Scientist: The target is a thioredoxin-like fold domain-containing protein from the Asgard group: MSPGENTRTEKILYLVTQPGCVNCPAAKAVVEEAFEDTDIPVETINLQEMDDDLEFRLLEEQVFIASTPSIIVDNGGDLKLLYSGEVPTVDGIRRELGVA

The starting binder is a nanobody, numbered sequentially along its chain: DVQLVESGGGLVQPGGSLRLSCAASGFTSSIRVMGWFRQAPGKEREFIGAIKWRTGSTYYAVSEKGRFTISRDNSKNTLYLQMNSLRPEDTAVYYCAALVLGYNYDGLPYLELYWGQGTLVTVSS

Backbone model:
Amino acid sequence: MSPGENTRTEKILYLVTQPGCVNCPAAKAVVEEAFEDTDIPVETINLQEMDDDLEFRLLEEQVFIASTPSIIVDNGGDLKLLYSGEVPTVDGIRRELGVA
Amino acid sequence: DVQLVESGGGLVQPGGSLRLSCAASGFTSSIRVMGWFRQAPGKEREFIGAIKWRTGSTYYAVSEKGRFTISRDNSKNTLYLQMNSLRPEDTAVYYCAALVLGYNYDGLPYLELYWGQGTLVTVSS
């Protein structure tokens, strides 16, 4: 692998939030702790100001956001909703992503 | 709530063209994206493409080869699918879908996916 190449398996983790979301700060802390020593990018997304490309992909993959926080993994172009309206444990979300 | 009703399906010969319509009603001001899917007999539902409701920007499935064009008329709250050079493998039930930004009674937003009931397109000699 070339120097500077991403060693992750093309995974990106989206934390979907909104203003006034009571549990979103806790979810952000969990995700940051869970993946701080990994190459998996974590992006925080405002549900109300979502990027155009992501909205198309949500429709394409038939993923909807019933509540916040929600955690979505983008695995090489495939979106999967992992958590909806809940704060995972650090160990739980690490297991879901295969990072032990 | 948003309600979606497709129309324009029917029997068409190979090589022909057909335009499908999807009329949206209800709280349509909250529609973010609308799109088309289809489901052939015995197959999984397949994404065709979508359009940003406010801007008109379009997005098509990677497999789409340019025979289909998505458009909308915001004044009529109607989504269109223009299908050209139709082939027997295009035979399917075609579904309209909408991604809608809603708000709960407590004021918190959510994104919800709404579906129409489908319209049948049959491409056959």

All structures and binding outcomes here are computed predictions, not measurements.

Does Met34Ile, in the binder's CDR1, reduce binding to the target?

Colleague: No, it increases predicted binding and becomes the baseline. Either side chain only grazes target Leu59, but binder Leu99 gains contact with target Leu58 and Leu59, so the benefit may be indirect.

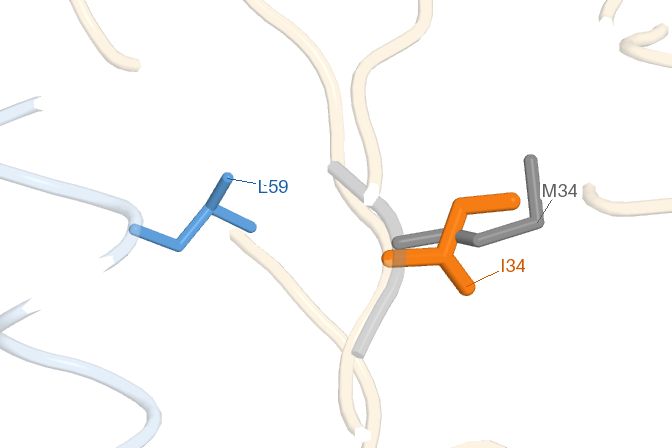
Met34Ile beside target Leu59, with the old side chain gray, the new one orange and target residues blue. These views use one predicted model apiece and draw its polar contacts as dashes; the text goes by what most predictions agree on, which may be fewer bonds.

Scientist: Is the interaction likely to be reinforced by Val100Ala in CDR3?

Colleague: Yes, likely reinforced, so it carries forward. Neither residue touches the target steadily. Binder Leu108 gains contact with target Gly20, and binder Pro109's backbone hydrogen-bonds to target Gln18. Meanwhile Pro109 leaves target Leu47, and binder Tyr103 loses its hydrogen bond to target Gln48. The smaller side chain perhaps lets the loop settle differently.

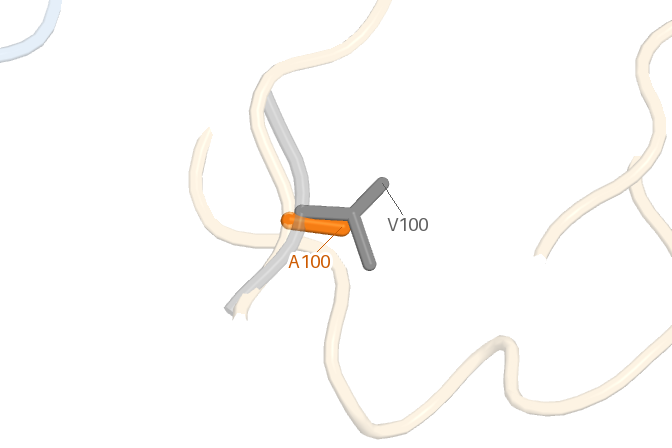
Val100Ala, with no target residue near enough to draw.

Scientist: Does Leu111Trp in CDR3 push affinity up or down?

Colleague: Sharply down, in the prediction. Tryptophan retains leucine's contacts with target Leu47 and Ile65 and adds Met50, Glu55 and Leu58, while binder Arg32 stops resting against Glu55. The large ring may crowd the site, and leucine stays.

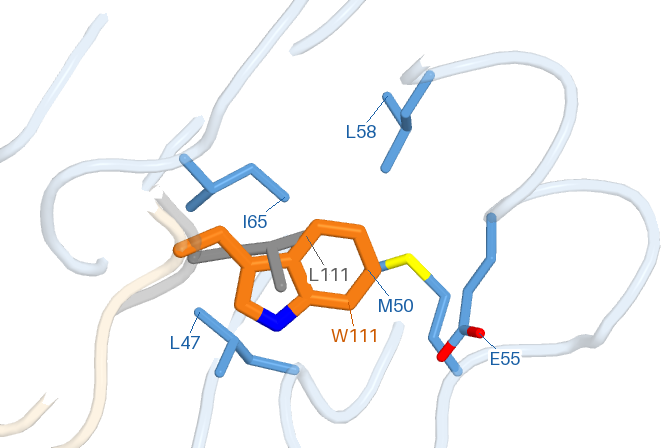
Leu111Trp among target Leu47, Met50, Glu55, Leu58 and Ile65.

Scientist: I only have budget for mutations that improve binding. Does Leu113Ile in CDR3 qualify?

Colleague: It doesn't; predicted binding is flat, and ties leave the baseline unchanged. Isoleucine keeps target Gln62 and Phe64 and adds Leu59. Binder Leu99, however, trades target Leu59 and Phe64 for Glu55, so gains and losses may cancel.

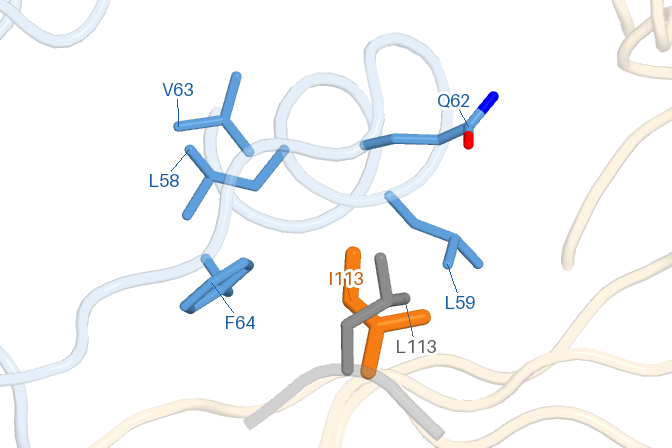
Leu113Ile near target Leu59, Gln62 and Phe64.

Scientist: Does Pro109Ala in CDR3 improve complementarity at the interface?

Colleague: Yes, modelled binding improves, and this step sets the baseline. Alanine keeps the backbone hydrogen bond to target Gln18 and the contact with Gln48. Binder Leu108 takes over the packing against Gln18, while binder Leu111 loses target Leu47. Removing proline's rigid ring may let the loop fit more comfortably.

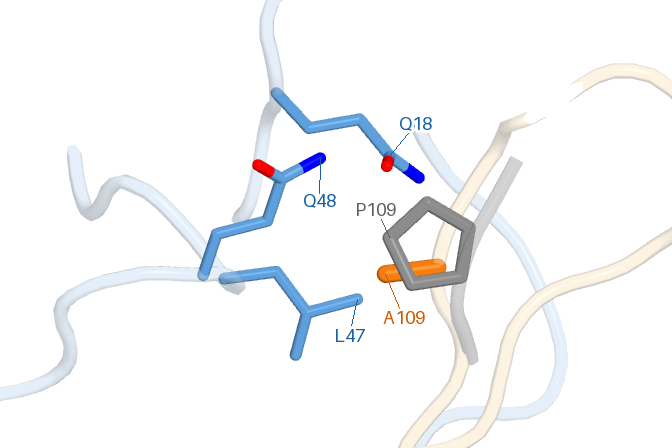
Pro109Ala with target Gln18, Leu47 and Gln48.

Scientist: After Leu101Ile in CDR3, how well does the nanobody bind?

Colleague: Probably about as well as before. Both isomers merely brush target Leu47 and Gln48, so moving the side chain's branch presumably matters little.

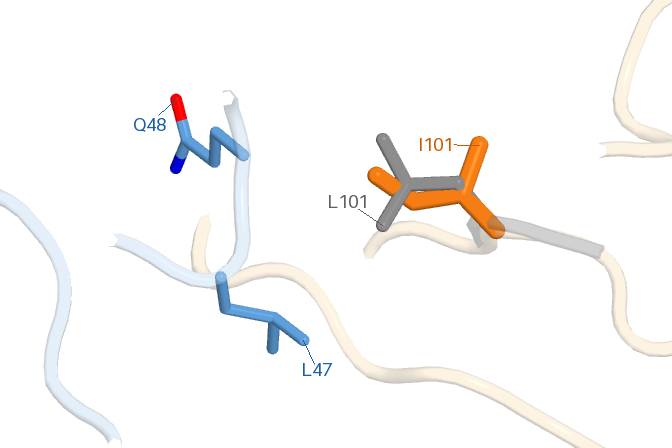
Leu101Ile near target Leu47 and Gln48.

Scientist: Does Ala109Ser reduce binding?

Colleague: No, predicted binding holds, and alanine stays. The backbone bond to target Gln18 persists, and serine hydrogen-bonds to target Gln48 where alanine simply lies against it. That bond may only repay the cost of taking a hydroxyl out of water.

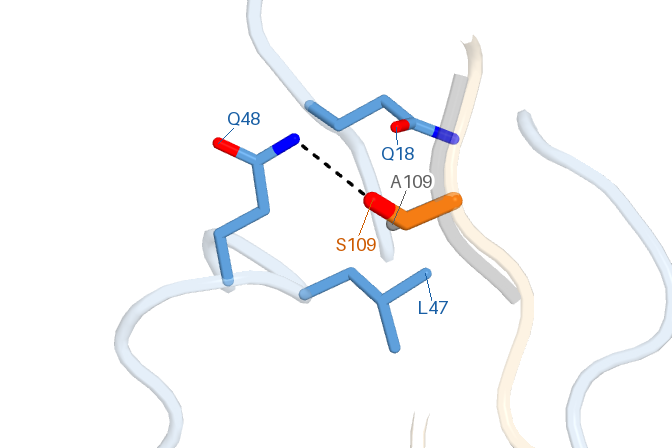
Ala109Ser with target Gln18, Leu47 and Gln48.

Scientist: Is Lys52Arg in CDR2 likely to reinforce the interaction?

Colleague: No, it is likely left as is. Both positive side chains form salt bridges with target Asp52 and Glu55. Arginine adds a hydrogen bond to that aspartate's backbone but loses target Phe56, apparently an even trade.

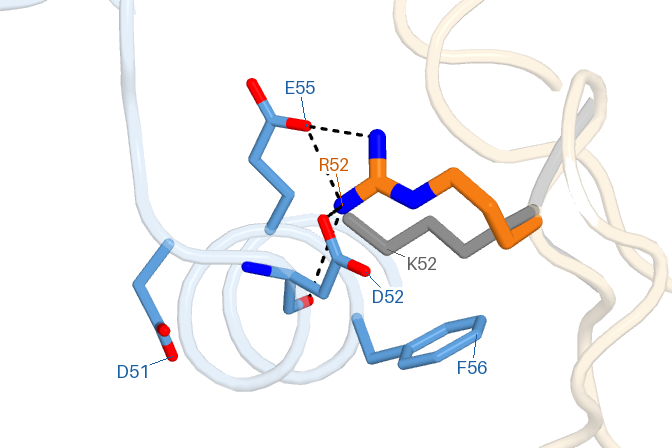
Lys52Arg facing target Asp52, Glu55 and Phe56.

Scientist: I'd welcome your opinion on whether Leu111Trp moves the current baseline's affinity up or down.

Colleague: Down, by the prediction, so it is dropped. Leucine now contacts just target Ile65. Tryptophan keeps their backbone-to-backbone hydrogen bond, reaches target Leu47, Met50 and Glu55, and bonds to Leu47's backbone. These added contacts don't explain the loss, though the bulk may be hard to accommodate.

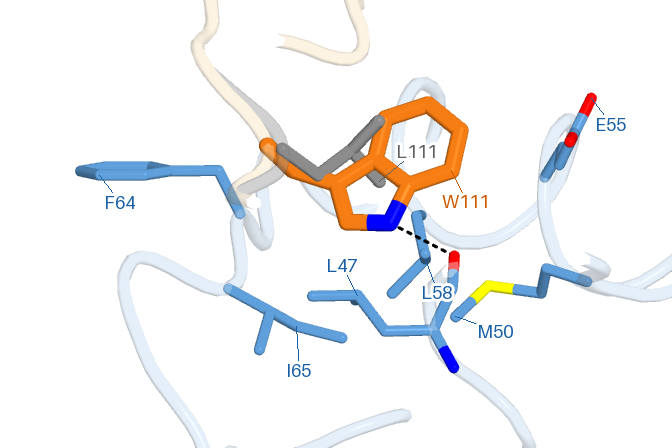
Leu111Trp among target Leu47, Met50, Glu55 and Ile65.

Scientist: Does Ser57Tyr in CDR2 earn a place in my budget?

Colleague: It doesn't; computed binding is flat. Serine skims target Phe56, and tyrosine only skims that residue and target Asp52, so the ring seems to find no surface to settle on.

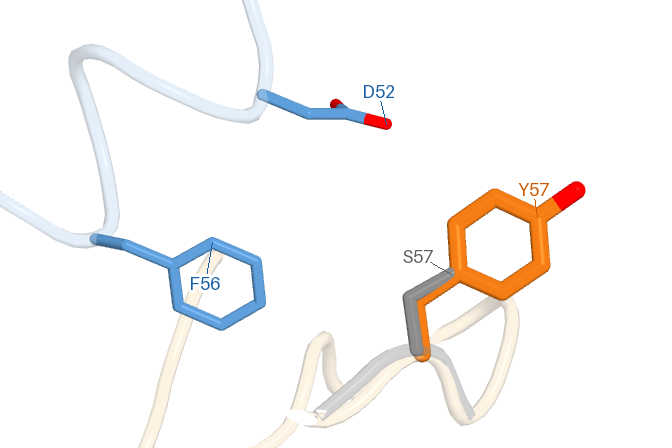
Ser57Tyr near target Asp52 and Phe56.

Scientist: Does Tyr110Asn in CDR3 improve the fit to the target?

Colleague: No, predicted binding is unchanged. Both residues lie against target Ala66, and binder Asn104 gains a hydrogen bond to that alanine's backbone. The aromatic ring appears dispensable.

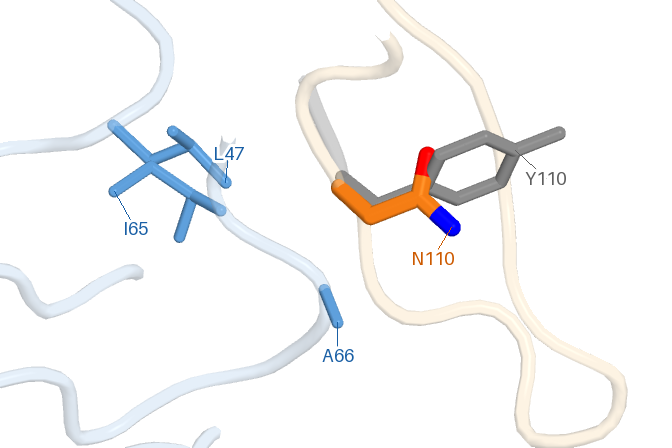
Tyr110Asn with target Leu47, Ile65 and Ala66.

Scientist: How well does the nanobody bind after Arg32Lys in CDR1?

Colleague: Probably much as before. Lysine still touches target Glu55 but lacks arginine's salt bridge to it, suggesting that this charge pair adds little.

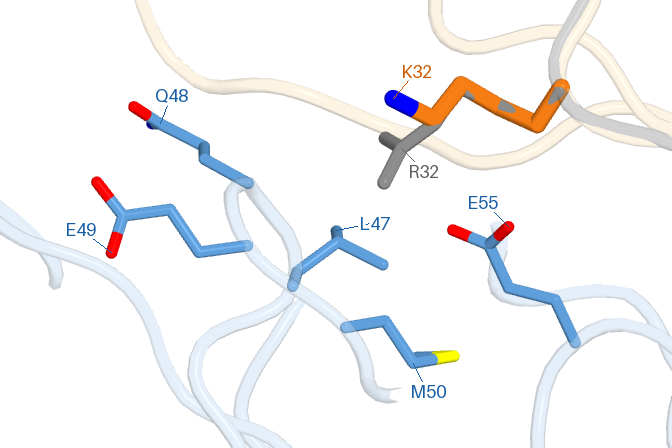
Arg32Lys near target Gln48, Met50 and Glu55.

Scientist: Does Leu113Trp reduce binding?

Colleague: Yes, it greatly reduces predicted binding, so leucine stays. Tryptophan keeps target Phe64 but exchanges Gln62 for Leu58 and Val63. Binder Leu99 loses target Leu58, Leu59 and Phe64, which suggests that the ring pushes it off this hydrophobic patch.

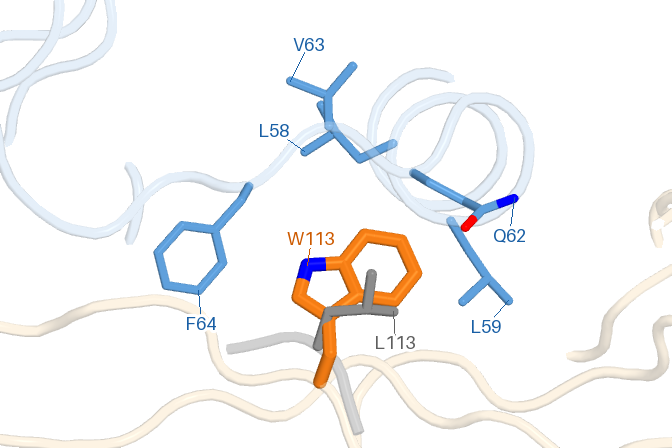
Leu113Trp among target Leu58, Gln62, Val63 and Phe64.

Scientist: Is the interaction likely to be reinforced by Lys52Met?

Colleague: No, it likely stays the same. Methionine lies against target Asp52, Glu55 and Phe56 without lysine's salt bridges, so a positive charge seems unnecessary here.

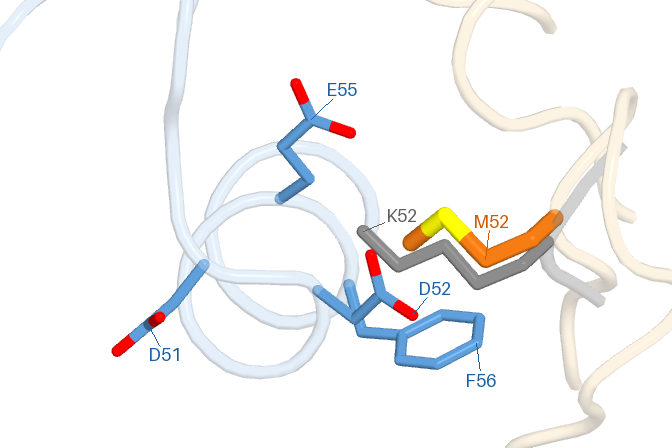
Lys52Met facing target Asp52, Glu55 and Phe56.

Scientist: Which way does Lys52Asn push affinity?

Colleague: Neither direction, the prediction suggests. The shorter asparagine hydrogen-bonds to target Asp52, giving up the salt bridges and the contact with target Phe56. This position looks tolerant, and the baseline keeps lysine.

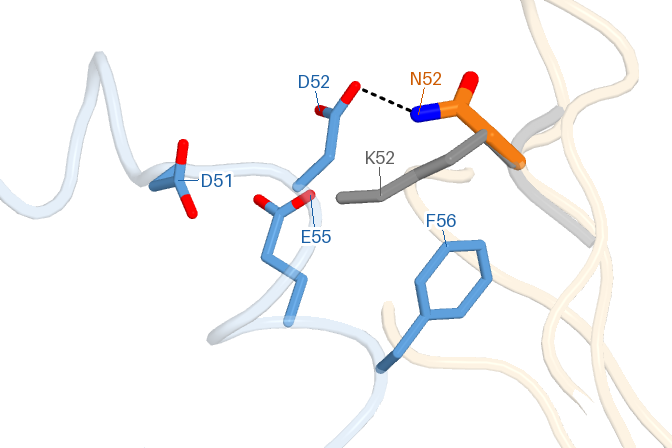
Lys52Asn near target Asp52, Glu55 and Phe56.

Scientist: With a budget only for improvements, does Leu113Phe qualify?

Colleague: It doesn't; expected binding goes down. Phenylalanine keeps target Gln62 and swaps Phe64 for Leu59 and Val63. As with tryptophan, binder Leu99 loses target Leu58, Leu59 and Phe64. Since isoleucine is tolerated, aromatic bulk is the likely problem.

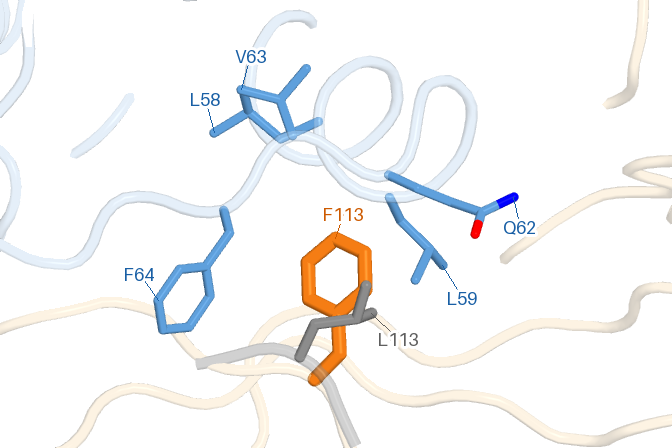
Leu113Phe among target Leu59, Gln62, Val63 and Phe64.

Scientist: Does Ser57Gly improve complementarity?

Colleague: No, modelled binding is unchanged. Glycine, like serine, hardly reaches target Phe56. With tyrosine also neutral, this position seems peripheral.

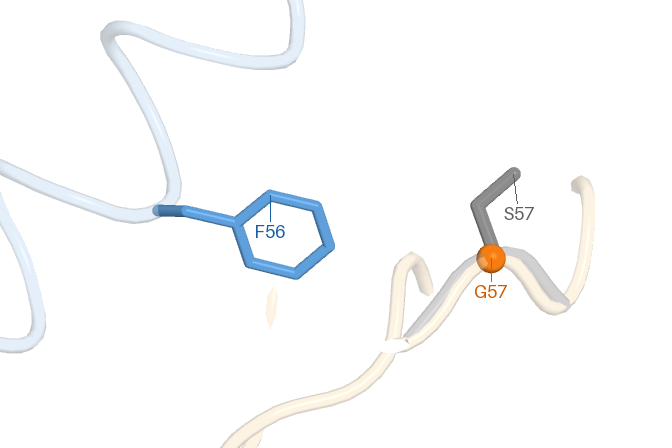
Ser57Gly beside target Phe56.

Scientist: After Leu108Tyr in CDR3, how well does it bind?

Colleague: Probably about as well as the baseline. Tyrosine keeps target Gln18 and Gly20, adds Cys21 and hydrogen-bonds to Gly20's backbone. The contacts don't reveal why those additions bring no gain.

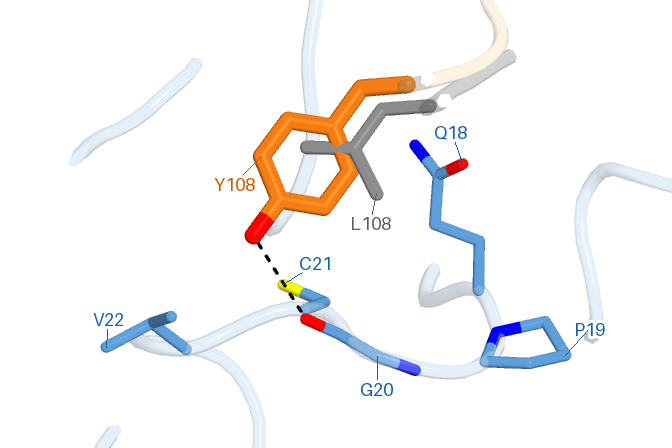
Leu108Tyr along target Gln18, Gly20 and Cys21.

Scientist: Does Gly35Asp in CDR1 reduce binding?

Colleague: Yes, predicted binding falls steeply. Glycine scarcely meets target Leu59, whereas aspartate presses a charge against that hydrophobic side chain. Binder Phe37 loses Leu59, and binder Val33 loses target Phe56. Crowding and charge burial plausibly outweigh the hydrogen bonds gained elsewhere.

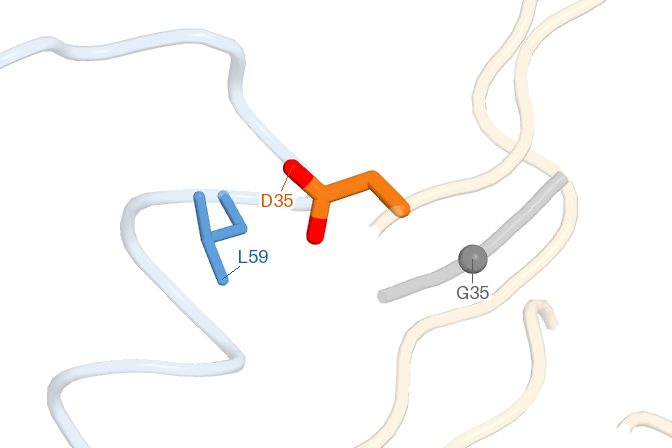
Gly35Asp beside target Leu59.

Scientist: Which design comes out best overall?

Colleague: The one carrying Met34Ile, Val100Ala and Pro109Ala. It is predicted to bind far better than the start, with a confidently modelled interface: DVQLVESGGGLVQPGGSLRLSCAASGFTSSIRVIGWFRQAPGKEREFIGAIKWRTGSTYYAVSEKGRFTISRDNSKNTLYLQMNSLRPEDTAVYYCAALALGYNYDGLAYLELYWGQGTLVTVSS

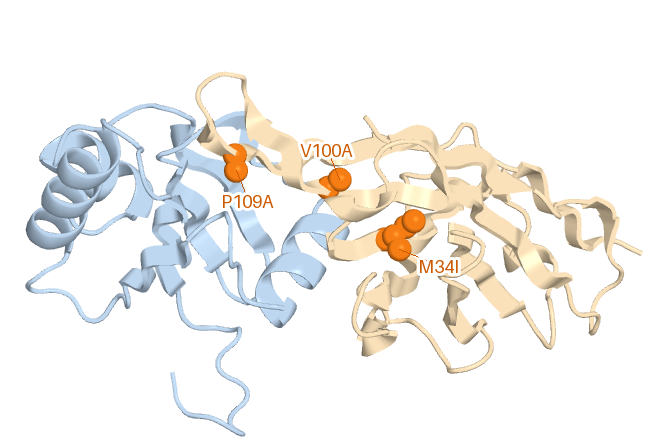
The final complex, with the target pale blue, the binder pale orange and the side chains that differ from the start as orange spheres.

Scientist: So what does this target want from a binder?

Colleague: The predictions favor hydrophobic cover for the target's helix and the loop after it. Binder Val33, Phe37, Ala50, Tyr59 and Leu99 together cover target Phe56, Leu58, Leu59 and Phe64, while binder Phe47 and Trp115 meet target Glu60 and Gln62, respectively. None of these binder positions is varied, so their importance is inferred from contacts.

In CDR3, the predictions favor backbone hydrogen bonds from binder position 109 to target Gln18 and from 111 to target Ile65, with modest side chains: alanine at 100, alanine or serine at 109, leucine at 111, and leucine or isoleucine at 113. In CDR1 they favor isoleucine at 34. Salt bridges from binder positions 32 and 52 appear optional when changed one position at a time.

They argue against tryptophan at 111, aromatic rings at 113 and aspartate at 35. Here, preserving the neighbors' fit seems to matter more than adding contacts.